Target, a bacterial antibiotic biosynthesis monooxygenase: MAIVMVSDAGTDTVEQYDQIINQLDEAGYGNPQGRLSHTAALKDNGSYFVVDVWESAEDLERFAQVLVPLIEAVGGVAPDLKISPLHSMINGR

Starting binder, a nanobody numbered sequentially along its chain: QVQLQESGGGLVQAGGSLRLSCAASGTISVLSKMGWYRQAPGKERELVAGITYTGRANYADSVKGRFTISRDNAKNTVYLQMNSLKPEDTAVYYCAVRDFVPGSPNFWETYWGQGTQVTVSS

Here is the predicted structure of the unmutated complex.
């Protein structure tokens, strides 16, 4: 069952986000199995939040095994996630 | 299934210290949060402190500066160091784990310990 995941990075920086993305790419996880979309947005405090769509919660958990150590390595905090079943996804142009 | 075992409660004089421990059996997700709640007679159960897998802690205002939560992921154990104890801290203290469980209907499962009594005498 597809899911929507929202993660607010609190006060972690966009620079930490970029480092994590680069390390994921280098490790071959730039396009992790089952992630349908990834969006990161800037917050007023210099931090960010993420909205992902995943094919399943199991795919998200598998990816988290790789992601959480990378977050720790850059001094970030493991995300506090909101997860809900996907109801609708409409792609723009 | 996660099972939780608390230890470290007891009787202590005001101004004293106690250290609570809670060991979790079984496998928990790297997305889990562990924490401590307390319930005094006639009051609602309230959050005392929580900690993420990477060590980010949050505290109730009433305990900030006096209590410190920590977590040992290798042992699946969470600790609460309680200093400068007051009679108002008297309660049953419960360990809790909020775990990410993909197969569950709500994706999250919360597991509770049986509780350990902390009594602070004046």
């Amino acid at each position: 069952m597809a899911i929507v995941m929202v993660s607010d990075a609190g006060t972690d920086t966009v620079e930490q986000y970029d480092q994590i993305i680069n390390q994921l790419d280098e490790a071959g996880y730039g396009n992790p199995q089952g992630r349908l979309s990834h969006t990161a947005a800037l917050k007023d405090n210099g931090s960010y939040f993420v909205v992902d769509v995943w094919e399943s919660a199991e795919d998200l958990e598998r990816f988290a095994q790789v992601l959480v150590p990378l977050i720790e390595a850059v001094g970030g905090v493991a995300p506090d996630l909101k997860i809900s079943p996907l109801h609708s996804m409409i792609n723009g142009r | 299934q996660v099972q939780l075992q608390e230890s470290g409660g007891g009787l202590v004089q005001a101004g004293g210290s106690l250290r609570l421990s809670c060991a979790a059996s079984g496998t928990i997700s790297v997305l889990s949060k562990m924490g401590w709640y307390r319930q005094a007679p006639g009051k609602e159960r309230e959050l005392v402190a929580g900690i993420t897998y990477t060590g980010r802690a949050n505290y109730a205002d009433s305990v900030k500066g006096r209590f410190t939560i920590s977590r040992d992921n290798a042992k699946n154990t969470v600790y609460l160091q309680m200093n400068s104890l007051k009679p108002e801290d008297t309660a049953v203290y419960y360990c809790a784990v909020r775990d990410f469980v993909p197969g569950s209907p709500n994706f999250w499962e919360t597991y509770w310990g049986q509780g350990t009594q902390v009594t602070v005498s004046s």

The site spans a helical stretch of the target from A57 to E72, a loop from G75 to L81, strand residues I83 to P85, and M1 and I3 at the N-terminus. The nanobody meets it with all three CDR loops. Every structure and outcome here is computed, and none comes from an assay.

## Aspartate at 100

What does F100D do in the binder's CDR3? It is predicted to destabilize the complex severely. F100 lies against the target's A57, L60, E61 and I83, whereas with aspartate the binder cannot be placed reliably. Trading a nonpolar ring for a negative charge beside E61 is the likely cause.

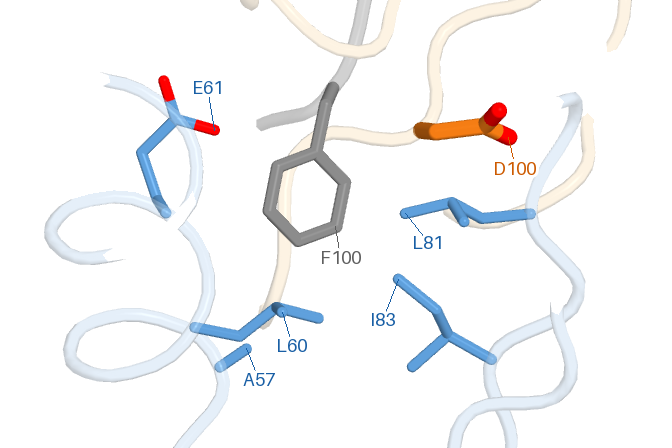
F100D near target A57, L60, E61 and I83, with the old side chain gray, the new one orange and target residues blue. Here and below, any dashes link polar atoms that lie close in one sampled model; the text counts only contacts that most of the models share.

## Arginine at 55

How does G55R fare in CDR2? It performs about like the running best, still the starting design. The glycine has no lasting target contact, and arginine forms a salt bridge with E72, while binder F107 leaves target M1. An exposed charge pair may add little. The change is not kept.

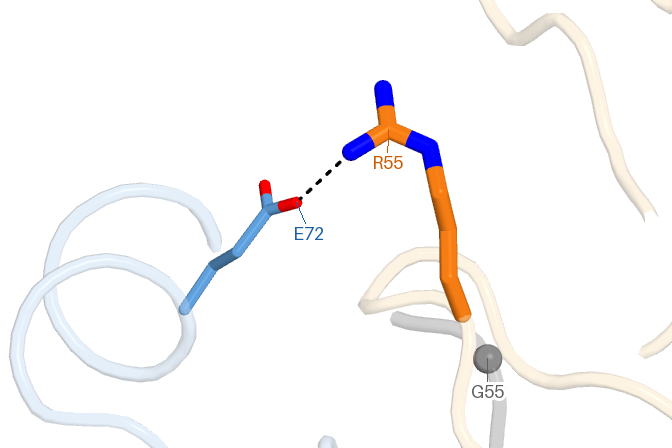
G55R beside target E72.

## Asparagine at 99

Does D99N in CDR3 matter? Predicted stability is essentially unchanged, and D99 stays. Neither side chain holds a target contact. The neighboring R98 loses its salt bridge to target D80, which suggests that this pair is dispensable.

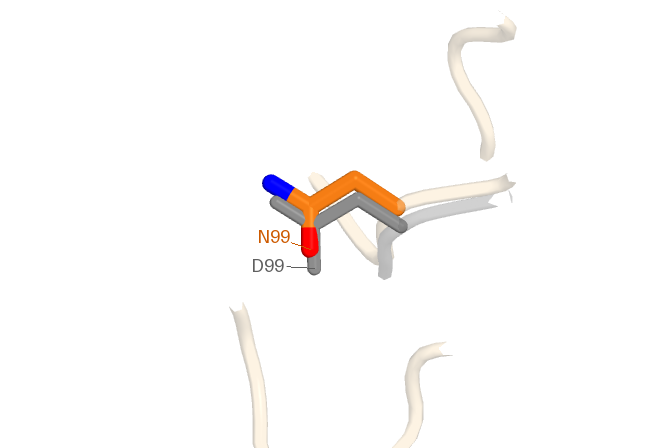
D99N, with no target residue close enough to draw.

## Arginine at 102

What comes of P102R in CDR3? It underperforms in silico. Proline rests against target A57, E58 and E61; arginine keeps the first two and forms a salt bridge with E61. Binder W108 gains a hydrogen bond to L81's backbone, but T54 loses its bond to A78 and F100 leaves L60. The new bonds apparently cannot replace proline's fit.

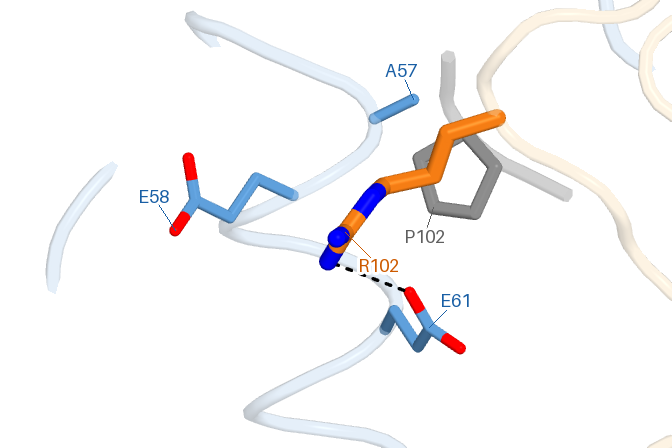
P102R with target A57, E58 and E61.

## Valine at 102

And P102V? This change is predicted to destabilize the complex. Valine touches the same target residues as proline, and binder K33 gains a salt bridge with D80, yet F100 again leaves L60. Proline's ring restricts the backbone, so it may matter for shaping CDR3.

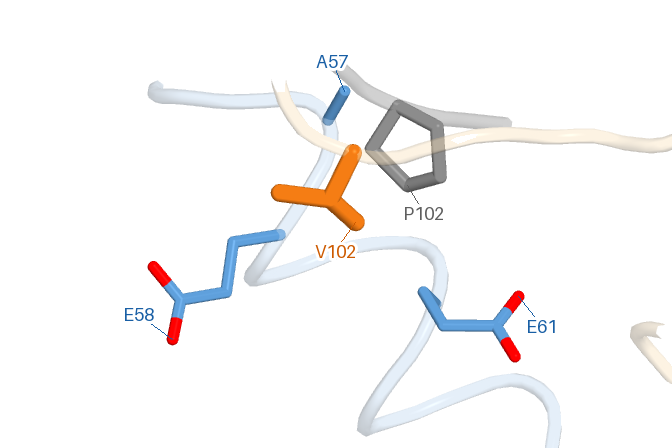
P102V with target A57, E58 and E61.

## Tyrosine at 100

What happens with F100Y? The design underperforms by a wide margin in silico. Phenylalanine's fit against target A57, L60, E61 and I83 gives way to an uncertain binding position. An added hydroxyl may be awkward to accommodate here, but no reliable contacts are available to show why.

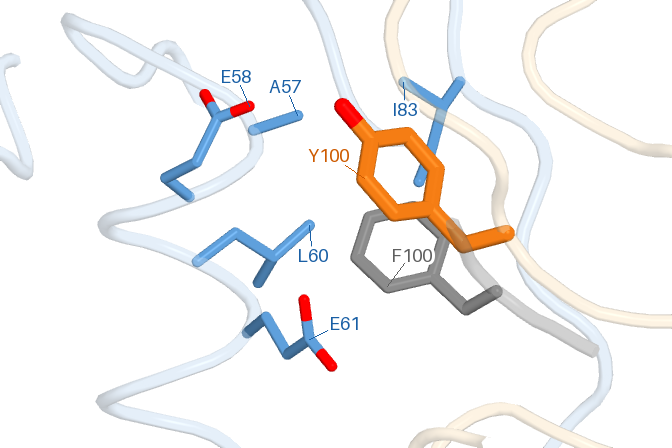
F100Y near target A57, L60, E61 and I83.

## Serine at 31

How does L31S in CDR1 compare? It underperforms the running best in silico. Leucine nestles against target A64 and L81, which serine only grazes, and the R98 salt bridge to D80 disappears. This nonpolar patch probably needs a larger, hydrophobic partner.

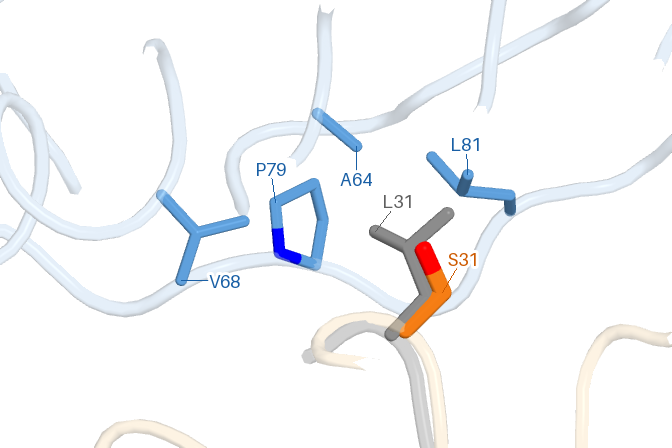
L31S near target A64 and L81.

## Lysine at 52, valine at 54

What do T52K and T54V do together in CDR2? They are predicted to stabilize the complex and become part of the running best. T52 only brushes target V77 and A78. Lysine lies along both, hydrogen-bonds to A78's backbone and forms a salt bridge with D80, which binder R98 releases.

At 54, threonine touches E72 and A78 and bonds to A78's backbone. Valine touches V68 and E72 and bonds to A78 backbone to backbone. This design alone cannot divide the credit.

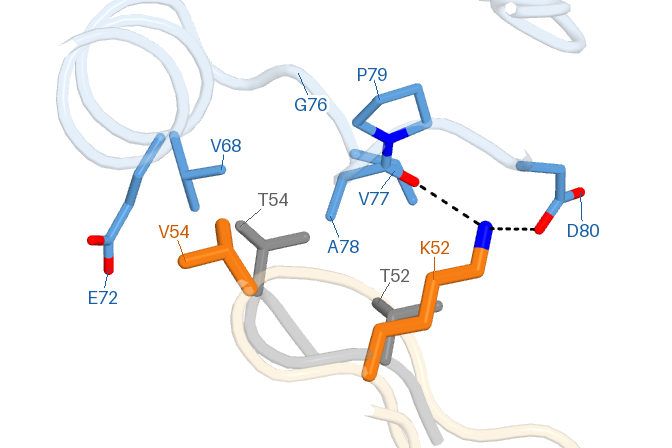
T52K and T54V with target V68, E72, V77, A78 and D80.

## Asparagine at 102

Where does P102N leave the design? It underperforms in silico. Of proline's partners A57, E58 and E61, asparagine retains only E58, and binder F100 comes off L60. Charged, nonpolar and polar replacements all fall short, consistent with a structural role for proline.

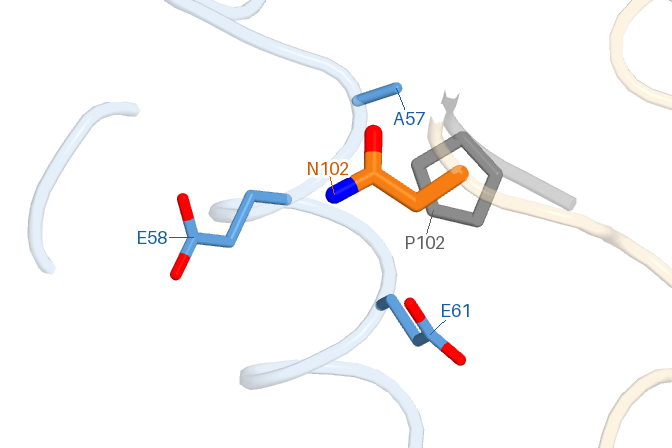
P102N with target A57, E58 and E61.

## Tyrosine at 100 with the altered CDR2

What does F100Y do alongside K52 and V54? It roughly matches the running best in silico and is not kept. Tyrosine loses target L60, keeps A57, E61 and I83, and hydrogen-bonds to A57's backbone. The hydroxyl can therefore fit, perhaps because the altered CDR2 helps hold the binder in place.

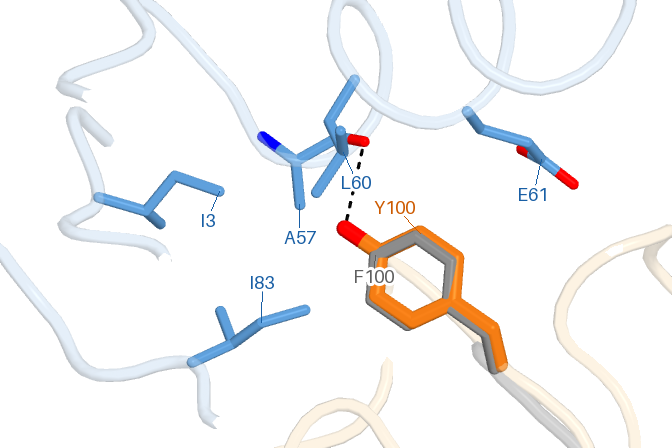
F100Y with target A57, L60, E61 and I83.

## Tryptophan at 100

What is the effect of F100W? It is predicted to destabilize the complex. Tryptophan retains phenylalanine's partners, and binder S29 gains a hydrogen bond to E61. However, P102 loses E61 and F107 loses S84, so the larger ring may displace its CDR3 neighbors.

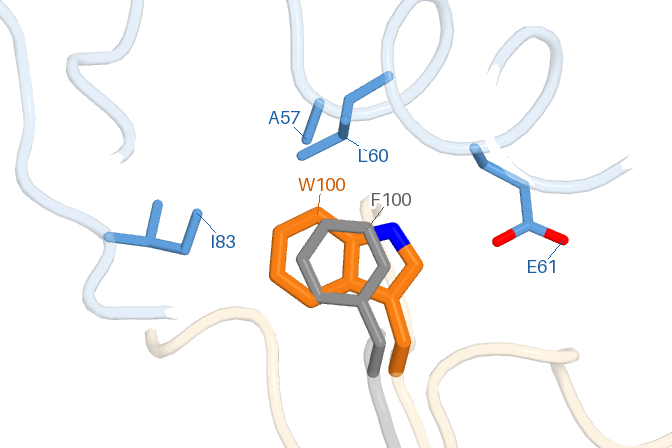
F100W with target A57, L60, E61 and I83.

## Threonine at 54

What if V54T restores the original residue? Predicted stability hardly moves, and valine stays. Threonine gives up target V68, touches E72, V77 and A78, and still bonds to A78's backbone. With K52 the only remaining difference from the start, lysine appears to supply most of the earlier gain.

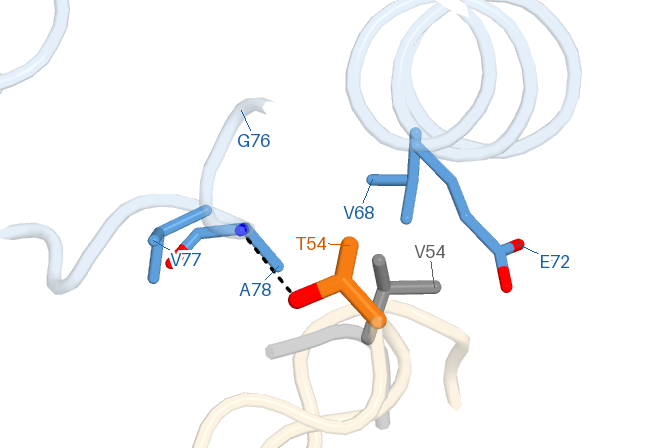
V54T with target V68, E72, V77 and A78.

## Glycine at 56

How does R56G in CDR2 perform? It outperforms the running best in silico and is carried forward. Arginine leans on target V77, whereas glycine scarcely reaches it. The contacts do not explain the gain, though glycine may let the loop adopt a more favorable shape.

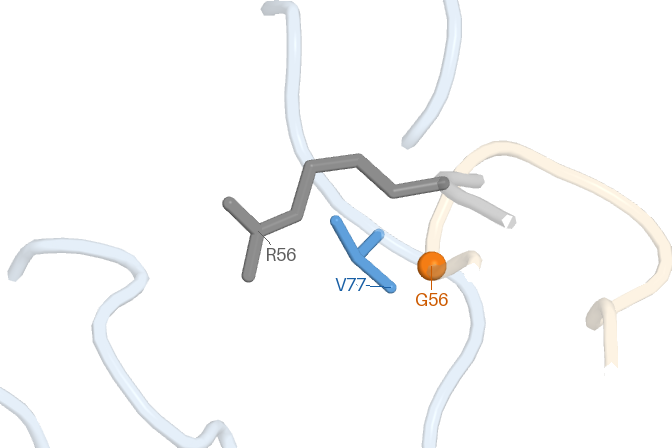
R56G beside target V77.

## Threonine at 54 with G56

What does V54T do once G56 is present? Here it underperforms in silico. Threonine again trades target V68 for closer contact with V77 and A78. Binder Y53 picks up V68, but K33 loses the salt bridge it has with D80 in the running best. The preference for valine seems to depend on the surrounding loop.

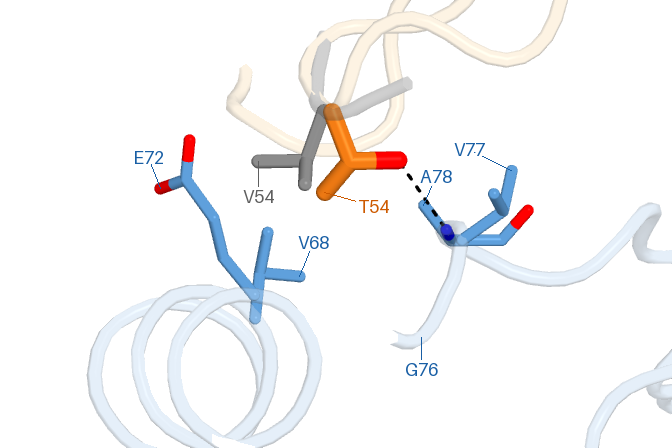
V54T with target V68, E72, V77 and A78.

## Isoleucine at 30, asparagine at 54

How do V30I in CDR1 and V54N fare together? The pair is predicted to destabilize the complex. Isoleucine adds target Q65 and P69 to valine's A64 and V68. Asparagine behaves like threonine, leaving V68 for V77 and A78. Binder S29 gains a hydrogen bond to E61, while K33 loses D80. The resemblance to V54T points toward position 54, but neither change is isolated.

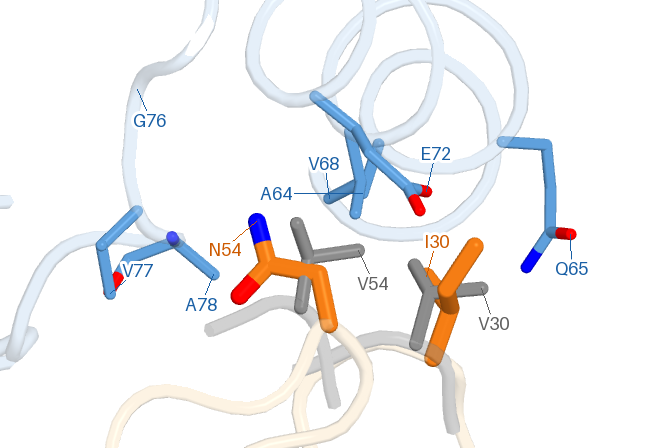
V30I and V54N with target A64, Q65, V68, E72, V77 and A78.

## Leucine at 100

What about F100L? It is about level with the running best in silico, and F100 stays. Leucine keeps target E61 and I83 but loses A57 and L60. In this background, a smaller nonpolar side chain seems sufficient.

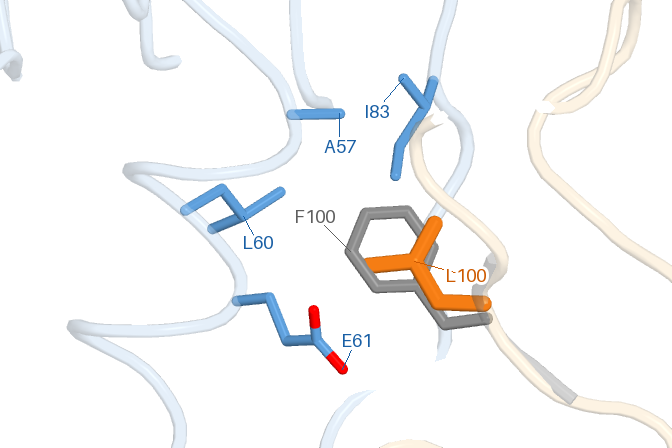
F100L with target A57, L60, E61 and I83.

## Arginine at 55 with the altered CDR2

What does G55R do alongside K52, V54 and G56? It is predicted to stabilize the complex and is kept. Glycine only skims target V77, while arginine lies against G75 and hydrogen-bonds to the backbones of E72 and G76. Backbone carbonyls at the end of a helix suit a positive side chain, which may explain why this arrangement helps where the earlier salt bridge does not.

Binder L31 also gains P79, and V54 settles against A78. K52 loses V77, its hydrogen bond to A78 and its salt bridge with D80, so these are apparently not essential.

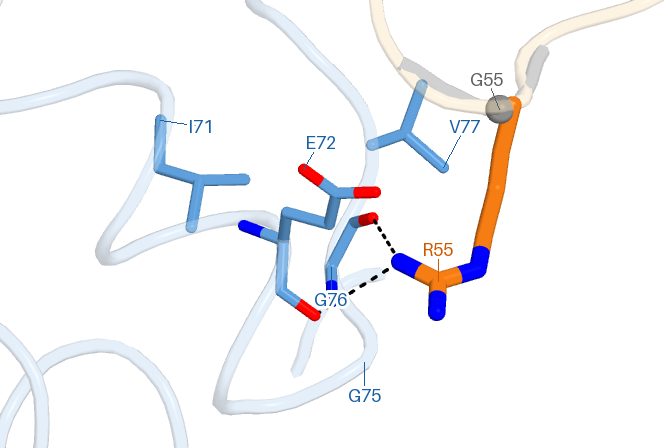
G55R with target E72, G75, G76 and V77.

## What the target wants

The best design carries T52K, T54V, G55R and R56G. It far outperforms the start in silico, and its interface is modelled with confidence.

Its sequence: QVQLQESGGGLVQAGGSLRLSCAASGTISVLSKMGWYRQAPGKERELVAGIKYVRGANYADSVKGRFTISRDNAKNTVYLQMNSLKPEDTAVYYCAVRDFVPGSPNFWETYWGQGTQVTVSS

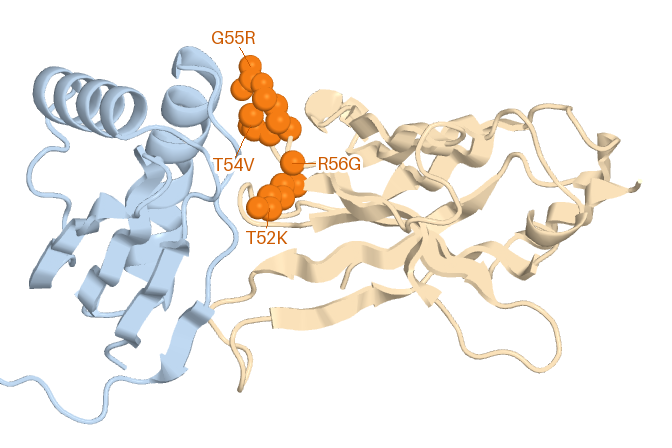
The final complex, with the target pale blue, the binder pale orange and side chains that differ from the start as orange spheres.

The predictions favor nonpolar cover for the target's helix and strands. Binder L31 fills the patch at A64, P79 and L81, and F100 covers A57, L60, E61 and I83, with P102 beside it. V30 and Y53 meet V68, F107 spans M1, I3 and I83 to P85, and W108 meets L81, though none of these four is varied alone.

Along the target's E72 to D80 stretch, the predictions favor a long lysine at binder position 52, valine at 54, an arginine at 55 that reaches backbone carbonyls, and glycine at 56. K33 supplies the salt bridge to D80.

They disfavor serine at 31, aspartate or tryptophan at 100, and every tested replacement of P102. Tyrosine at 100 and threonine at 54 are tolerated only in some backgrounds, and an added salt bridge does not by itself ensure a predicted gain.